# Substitutions in a nanobody against a DUF3795 domain-containing protein

The starting design was a nanobody (VHH) modelled against a DUF3795 domain-containing protein from Bacillota, touching it with all three CDRs and part of the framework.

Target: MNITRCGYCCDLCKAFEPNIKENDQRKELSKAWKDYYDLDILEEDIHCDGCRCEKENRKLIDTNCSVRKCVIEENLNHCGECNKYPCSTFNQRQGLSANEAKEKLGENYDASKYNEYLLAYDNKSRIDEYKKINFNK

Starting design: QWQLVESGGGLVQAGGSLRLSCTASGFTVSSYNNGWYRQTAGNEREWVAFIRLGGTTDYADSVKGRFTISRDNAKNTVYLQMNSLKPEDTAVYYCAAFRVLPFGATHWGQGTPVTVSS

Structure prediction before any mutation:
């Protein structure tokens, strides 16, 4: 599983360059981002080389991520390896779980859309499962 | 233009209560992760409370059981109810809004001073 430093999943992210090349779903992703996160990003502006890309001209969907900076400075692979997790820095980047999305959208919640386009950003659930399995702090 | 404006600070006796308000304009507060922070002279800003865009809350250990963060979406406002105040709670209180996904912006208020006298 290819996860970012804050626990997003690139394998599930329709903004990740390899996924765009395989099946370009940026139009649908743009709509899902608007509906669930109130983001107004045009499909042609969506491109991400991944949090771990080190190319000079890399494109990231978030260039100012404080979690990425923190994880790099602490010489960790991701927040699941941090003894201070969960912390206020992680909380800034914590995306919607399925239950939270359902509560937020009510009757407008669409489980199929959430699972297809937004599950990538349920980072807390992914990091919590990592820590439970590994028992590391 | 976007803004966060705090209000409700002031002078209060130890053991008393205050309710801080943080009203957003130019953006919808419930689409962000929101927090309250505080700062004393000569120190870094300290996290106090957090309410996620999904509605769950979290608190610093020093305020658990005494402070409650909440959000009123109709008024586009985040609140911090502060009970059982102590002199150690004296600080300038700031609200913040953090965008979760890309092109993220962090919005900070100007701060509201709270003084708790013994």
């Amino acid at each position: 599983m290819n996860i970012t430093r804050c626990g997003y999943c690139c394998d599930l992210c329709k903004a990740f360059e390899p996924n765009i090349k395989e099946n370009d779903q940026r139009k649908e992703l743009s709509k899902a981002w608007k509906d669930y996160y109130d983001l107004d990003i045009l499909e042609e502006d969506i491109h991400c080389d991944g949090c771990r890309c080190e190319k000079e001209n890399r494109k990231l969907i978030d260039t100012n991520c404080s979690v990425r900076k923190c994880v790099i400075e602490e010489n960790l692979n991701h927040c699941g390896e941090c003894n201070k997790y969960p912390c206020s820095t992680f909380n800034q980047r914590q995306g919607l779980s399925a239950n939270e999305a359902k509560e937020k959208l009510g009757e407008n919640y669409d489980a199929s859309k959430y699972n297809e386009y937004l599950l990538a950003y349920d980072n807390k659930s992914r990091i919590d499962e990592y820590k439970k399995i590994n028992f590391n702090k | 233009q976007w803004q966060l404006v705090e209000s409700g600070g002031g002078l209060v006796q130890a053991g008393g209560s205050l309710r801080l308000s943080c009203t957003a304009s130019g953006f919808t507060v419930s689409s962000y992760n929101n927090g309250w922070y505080r700062q004393t002279a000569g120190n870094e800003r300290e996290w106090v409370a957090f309410i996620r865009l999904g509605g769950t809350t979290d608190y610093a250990d020093s305020v658990k059981g005494r402070f409650t963060i909440s959000r009123d979406n109709a008024k586009n406002t985040v609140y911090l109810q502060m009970n059982s105040l102590k002199p150690e709670d004296t600080a300038v209180y700031y609200c913040a809004a953090f965008r979760v996904l890309p092109f993220g912006a962090t919005h900070w208020g100007q701060g509201t001073p709270v003084t708790v006298s013994s």

Numbering runs sequentially along each chain and follows no antibody scheme. All structures and outcomes here were computed, not measured, and real binding may differ.

The binder's CDR3 laid Val100, Leu101, Pro102 and Phe103 across a largely hydrophobic patch formed by target Tyr8, Trp33, Tyr37, Leu39, Ile41, Ile61 and Tyr121. In CDR1, Asn33 hydrogen-bonded to the backbone of target Asn91, Gln92 and Gln94. In CDR2, Phe50 rested on target Asn91, Arg52 paired with target Glu100, and Leu53 lay against target Tyr37 and Leu96.

## R99W

If R99W were made, binding to the target would probably be compromised. In CDR3, Arg99 had leaned on target Leu39 and hydrogen-bonded through its backbone to target Arg93. The mutant could not be placed reliably, so it is only an inference that a rigid indole fitted less well than a flexible chain.

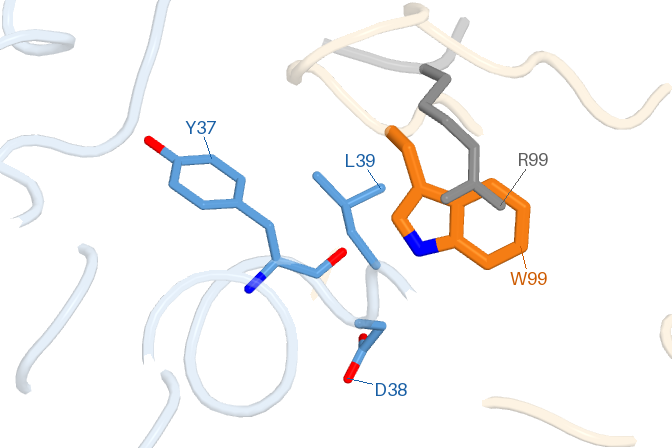
R99W near target Tyr37, Asp38 and Leu39, with the old side chain in gray, the new one in orange and target residues in blue. The close-ups each come from a single predicted structure, whose polar contacts are dashed; a bond that most other predictions lack is treated as absent in the text.

## S30E

In silico, S30E should not appreciably alter affinity, and it was not kept. Ser30 in CDR1 had made a backbone hydrogen bond to target Lys104, whereas glutamate only grazed that lysine. The opposite charges formed no salt bridge.

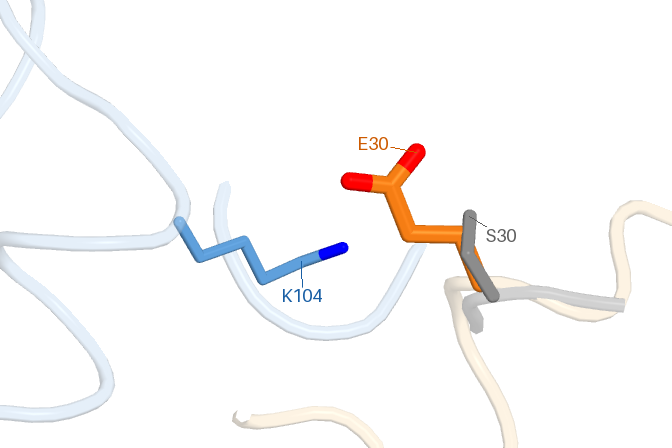
S30E beside target Lys104.

## L101Y

The L101Y mutant showed reduced predicted binding. Leu101 in CDR3 had nestled among target Tyr8, Trp33, Tyr37, Leu39 and Tyr121. No dependable pose emerged with tyrosine, but a longer, flat side chain with a polar tip plausibly suited this hydrophobic pocket poorly.

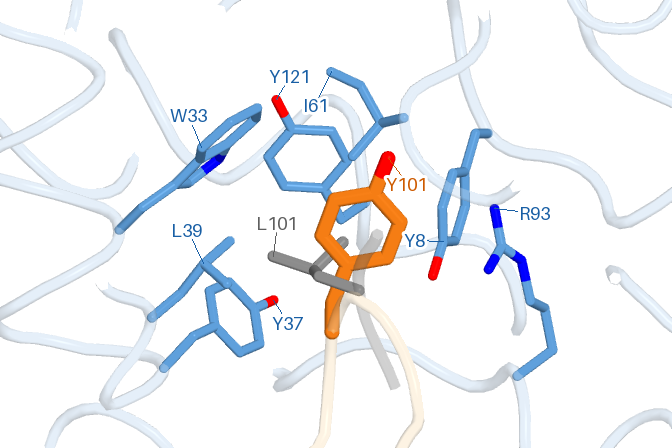
L101Y among target Tyr8, Trp33, Tyr37, Leu39 and Tyr121.

## F103D

Against the target, F103D made for a better predicted binder and became the baseline. Phe103 in CDR3 had rested on target Ile41 and shared a backbone hydrogen bond with target Ile61, while aspartate merely brushed Ile61. These sparser contacts did not explain the gain.

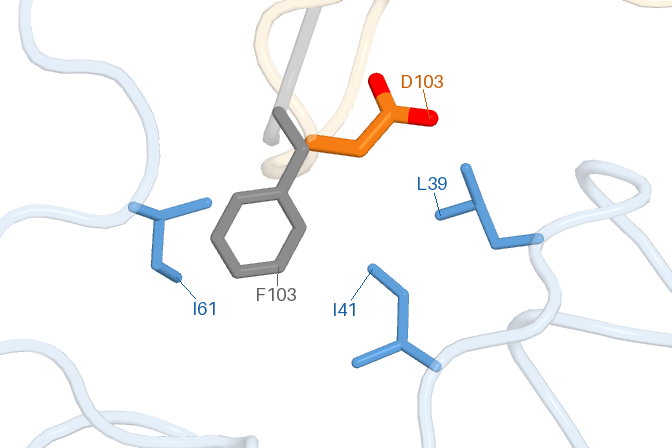
F103D near target Leu39, Ile41 and Ile61.

## G54E

If G54E were added, binding would probably be much the same, so the baseline stood. Gly54 in CDR2 had scarcely reached target Leu96 and Glu100, and glutamate pressed against the latter despite their like charges. Binder Arg52 gained a hydrogen bond to the backbone of target Gly95, while binder Ser31 lost one to target Asp38. These changes may have offset each other.

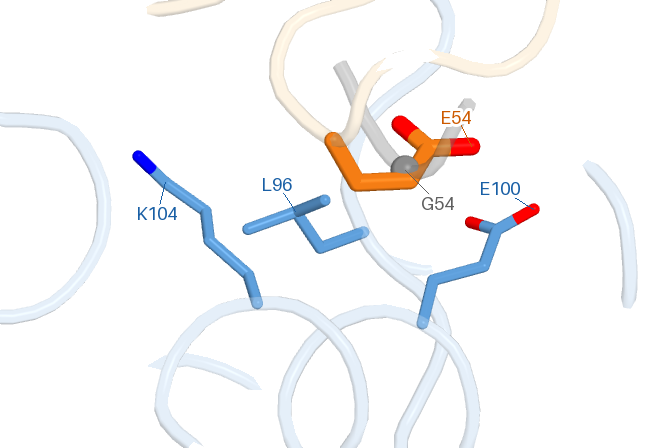
G54E near target Leu96, Glu100 and Lys104.

## N33Y

In silico, N33Y should sharply lower affinity. The small amide of Asn33 in CDR1 had hydrogen-bonded to the backbone of target Asn91, Gln92 and Gln94. The mutant's placement was uncertain, but a bulky ring would be unlikely to reproduce that close polar fit.

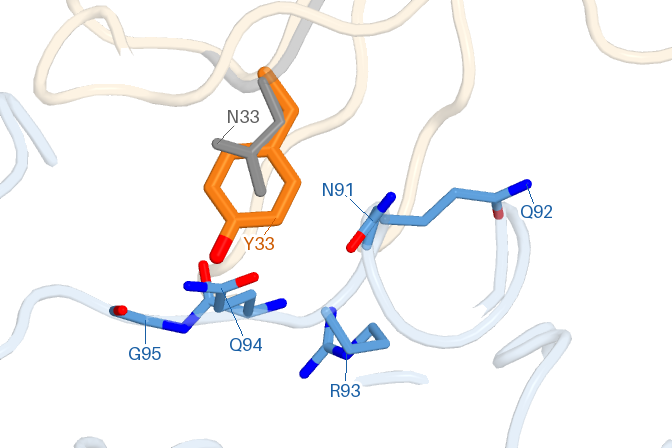
The N33Y mutant laid onto the earlier design's pose, beside target Asn91 through Gly95.

## P102V

The P102V mutant showed improved binding in the prediction, and the substitution joined F103D in the baseline. Pro102 in CDR3 had touched target Trp33, Leu39, Ile41 and Ile61, and valine kept all but Ile61. Binder Asp103 now hydrogen-bonded to the backbone of target Thr63 and lay against the like-charged target Asp62, while binder Val100 lost contact with target Gln94. Removing the proline ring may have let the loop settle differently while staying hydrophobic.

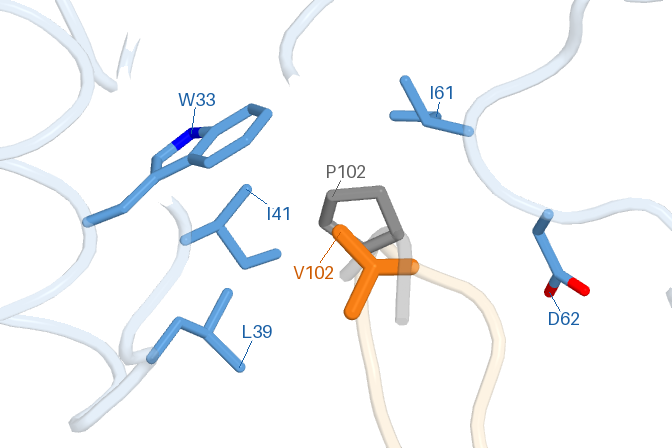
P102V with target Trp33, Leu39, Ile41, Ile61 and Asp62.

## A105I

A105I made for an essentially unchanged binder in the model and was left out. Neither alanine nor isoleucine at this CDR3 position held a lasting contact with the target. Nearby, binder Gly104 gained a backbone hydrogen bond to target Asp62, and binder Asp103 stopped resting on target Asp62 and Thr63.

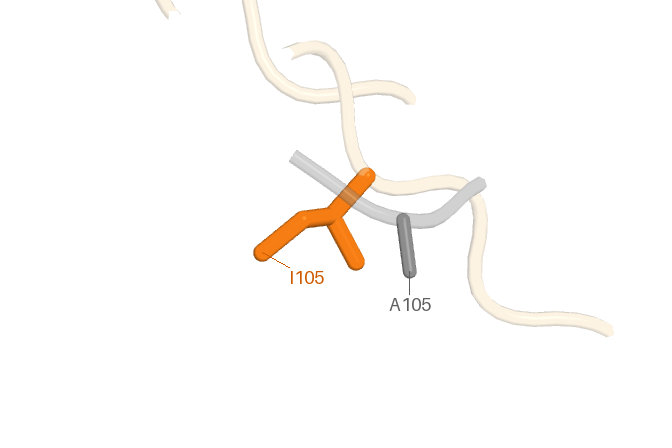
A105I, with no target residue close enough to draw.

## N33P

If N33P were made, binding would probably be severely compromised. Proline has no side-chain donor or acceptor to replace the bonds from binder Asn33 to the target backbone, and the mutant gave no trustworthy pose. Together with N33Y, this suggested that the site depended on the asparagine's hydrogen bonding.

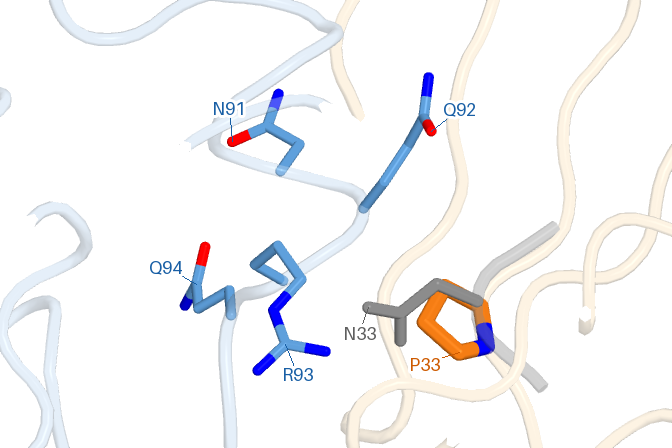
N33P beside target Asn91, Gln92, Arg93 and Gln94.

## L101Y alongside Val102 and Asp103

In silico, L101Y on the updated baseline should lower affinity greatly. Tyrosine kept target Tyr8, Leu39 and Tyr121 and reached Ile61, but gave up leucine's contacts with target Trp33 and Tyr37 and its backbone bond to target Arg93. Hydrogen bonds from binder Asn33 to target Asn91 and from binder Asp103 to target Ile61 also disappeared. A poor fit in this pocket apparently disturbed the wider interface.

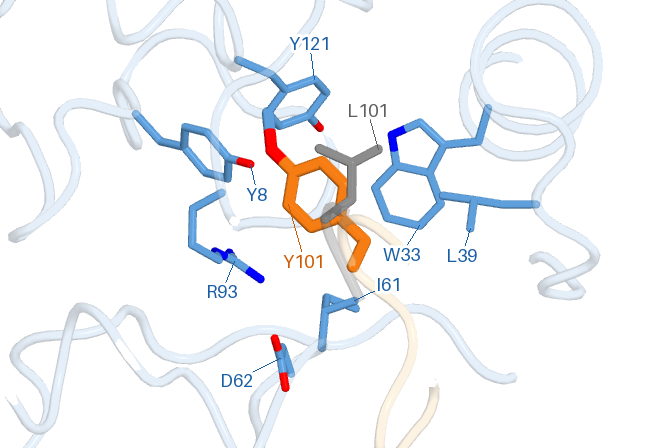
L101Y among target Tyr8, Trp33, Leu39, Ile61, Arg93 and Tyr121.

## S31R

The S31R mutant showed weaker computed binding. Ser31 in CDR1 had touched and hydrogen-bonded to target Asp38. Arginine formed a salt bridge with that aspartate but also brought its positive charge near target Lys34. Repulsion, or the cost of ordering a long side chain, may have outweighed the new pairing.

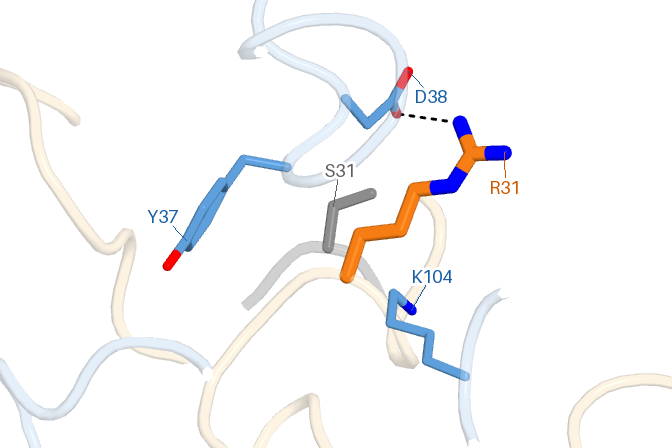
S31R near target Tyr37, Asp38 and Lys104.

## D103G

D103G made for a binder of about the same predicted strength, so aspartate stayed. Binder Asp103 had lain against target Asp62 and Thr63 and hydrogen-bonded to target Ile61 and Thr63. Glycine made only a backbone hydrogen bond to target Asp62. Relief of charge repulsion may have balanced the lost bonds, and the earlier F103D gain may have owed more to removing the ring than to adding an acid.

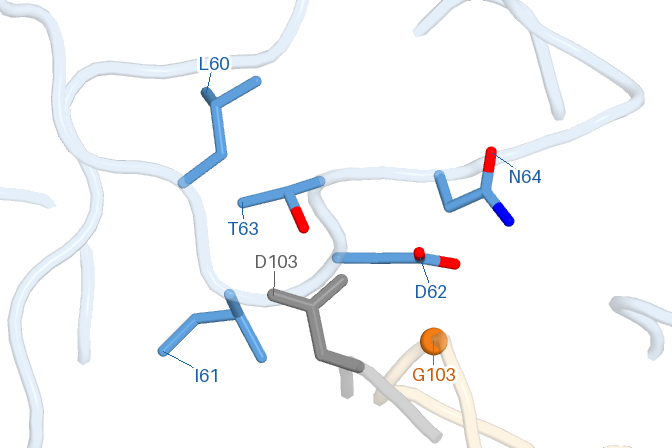
D103G beside target Leu60 through Asn64.

## V100Q

If V100Q were made, binding would probably suffer. Val100 in CDR3 had rested on target Tyr37. Glutamine retained that contact, reached target Arg93 and hydrogen-bonded to the backbone of target Gln92. The added contacts did not explain the decline, though stripping water from an amide may have cost more than they returned.

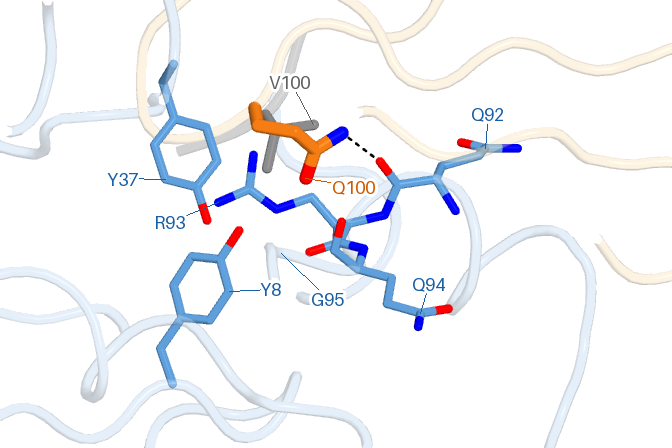
V100Q near target Tyr8, Tyr37, Gln92 and Arg93.

## R52G

In silico, R52G should raise affinity substantially, and it entered the baseline. Arg52 in CDR2 had lain on target Gln94 and formed a salt bridge with target Glu100, whereas glycine made no persistent contact. Binder Arg99 gained a hydrogen bond to the backbone of target Tyr37, and binder Thr56 stopped packing against target Glu100. The contacts alone did not account for so large a gain. Possibly the long side chain had kept the binder from seating well.

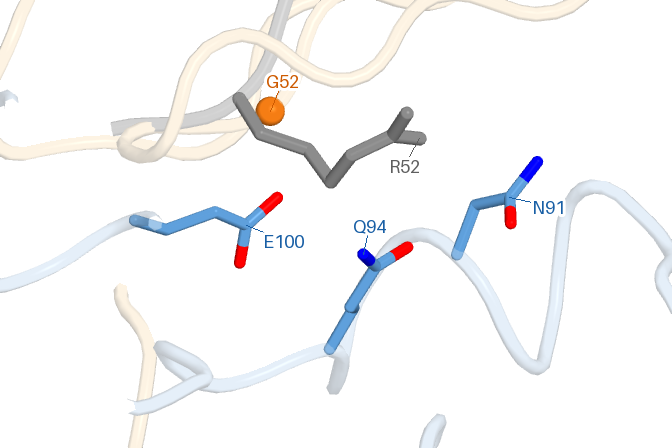
R52G near target Asn91, Gln94 and Glu100.

## T56R

The T56R mutant showed improved predicted binding and was carried forward. Thr56 in CDR2 had hydrogen-bonded to target Glu100. Arginine instead bonded to target Asn91 and Gln94 and lay against target Lys124. Binder Asp58 also gained a hydrogen bond to target Asn91, and binder Asn33 settled against target Gln92. This broader polar network presumably outweighed the like charge of the lysine.

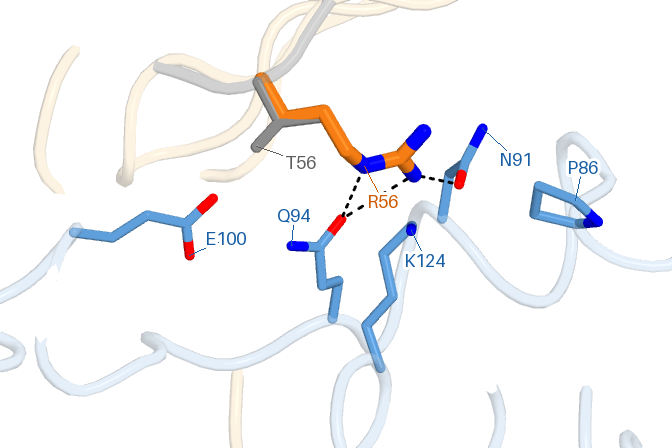
T56R with target Asn91, Gln94, Glu100 and Lys124.

## The design with R52G, T56R, P102V and F103D

The best design overall combined these four substitutions. It was predicted to bind far better than the start, with a confidently modelled interface.

Final design: QWQLVESGGGLVQAGGSLRLSCTASGFTVSSYNNGWYRQTAGNEREWVAFIGLGGRTDYADSVKGRFTISRDNAKNTVYLQMNSLKPEDTAVYYCAAFRVLVDGATHWGQGTPVTVSS

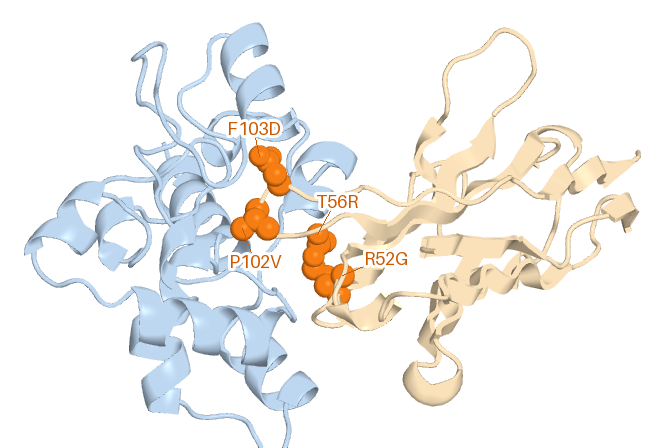
The whole final complex, with the target in pale blue, the binder in pale orange and the side chains that differ from the start as orange spheres.

## What this target wants from a binder

The predictions favored two anchors on the binder: Asn33, hydrogen-bonded to the backbone of target Asn91, Gln92 and Gln94, and Leu101, seated among target Tyr8, Trp33, Tyr37, Leu39 and Tyr121. On either side of that leucine they favored compact, hydrophobic valines, followed at binder position 103 by aspartate or glycine. In CDR2 they preferred glycine at 52 and, with that in place, arginine at 56 reaching target Asn91 and Gln94. The substitutions tried at binder positions 30, 54 and 105 made little computed difference.

On the binder, the predictions argued against tyrosine or proline at 33, tyrosine at 101, tryptophan at 99, glutamine at 100, proline at 102 and phenylalanine at 103. They also disfavored arginine at 31 and 52 even though each formed a salt bridge, so a charge pair alone was a poor guide to predicted binding on this surface.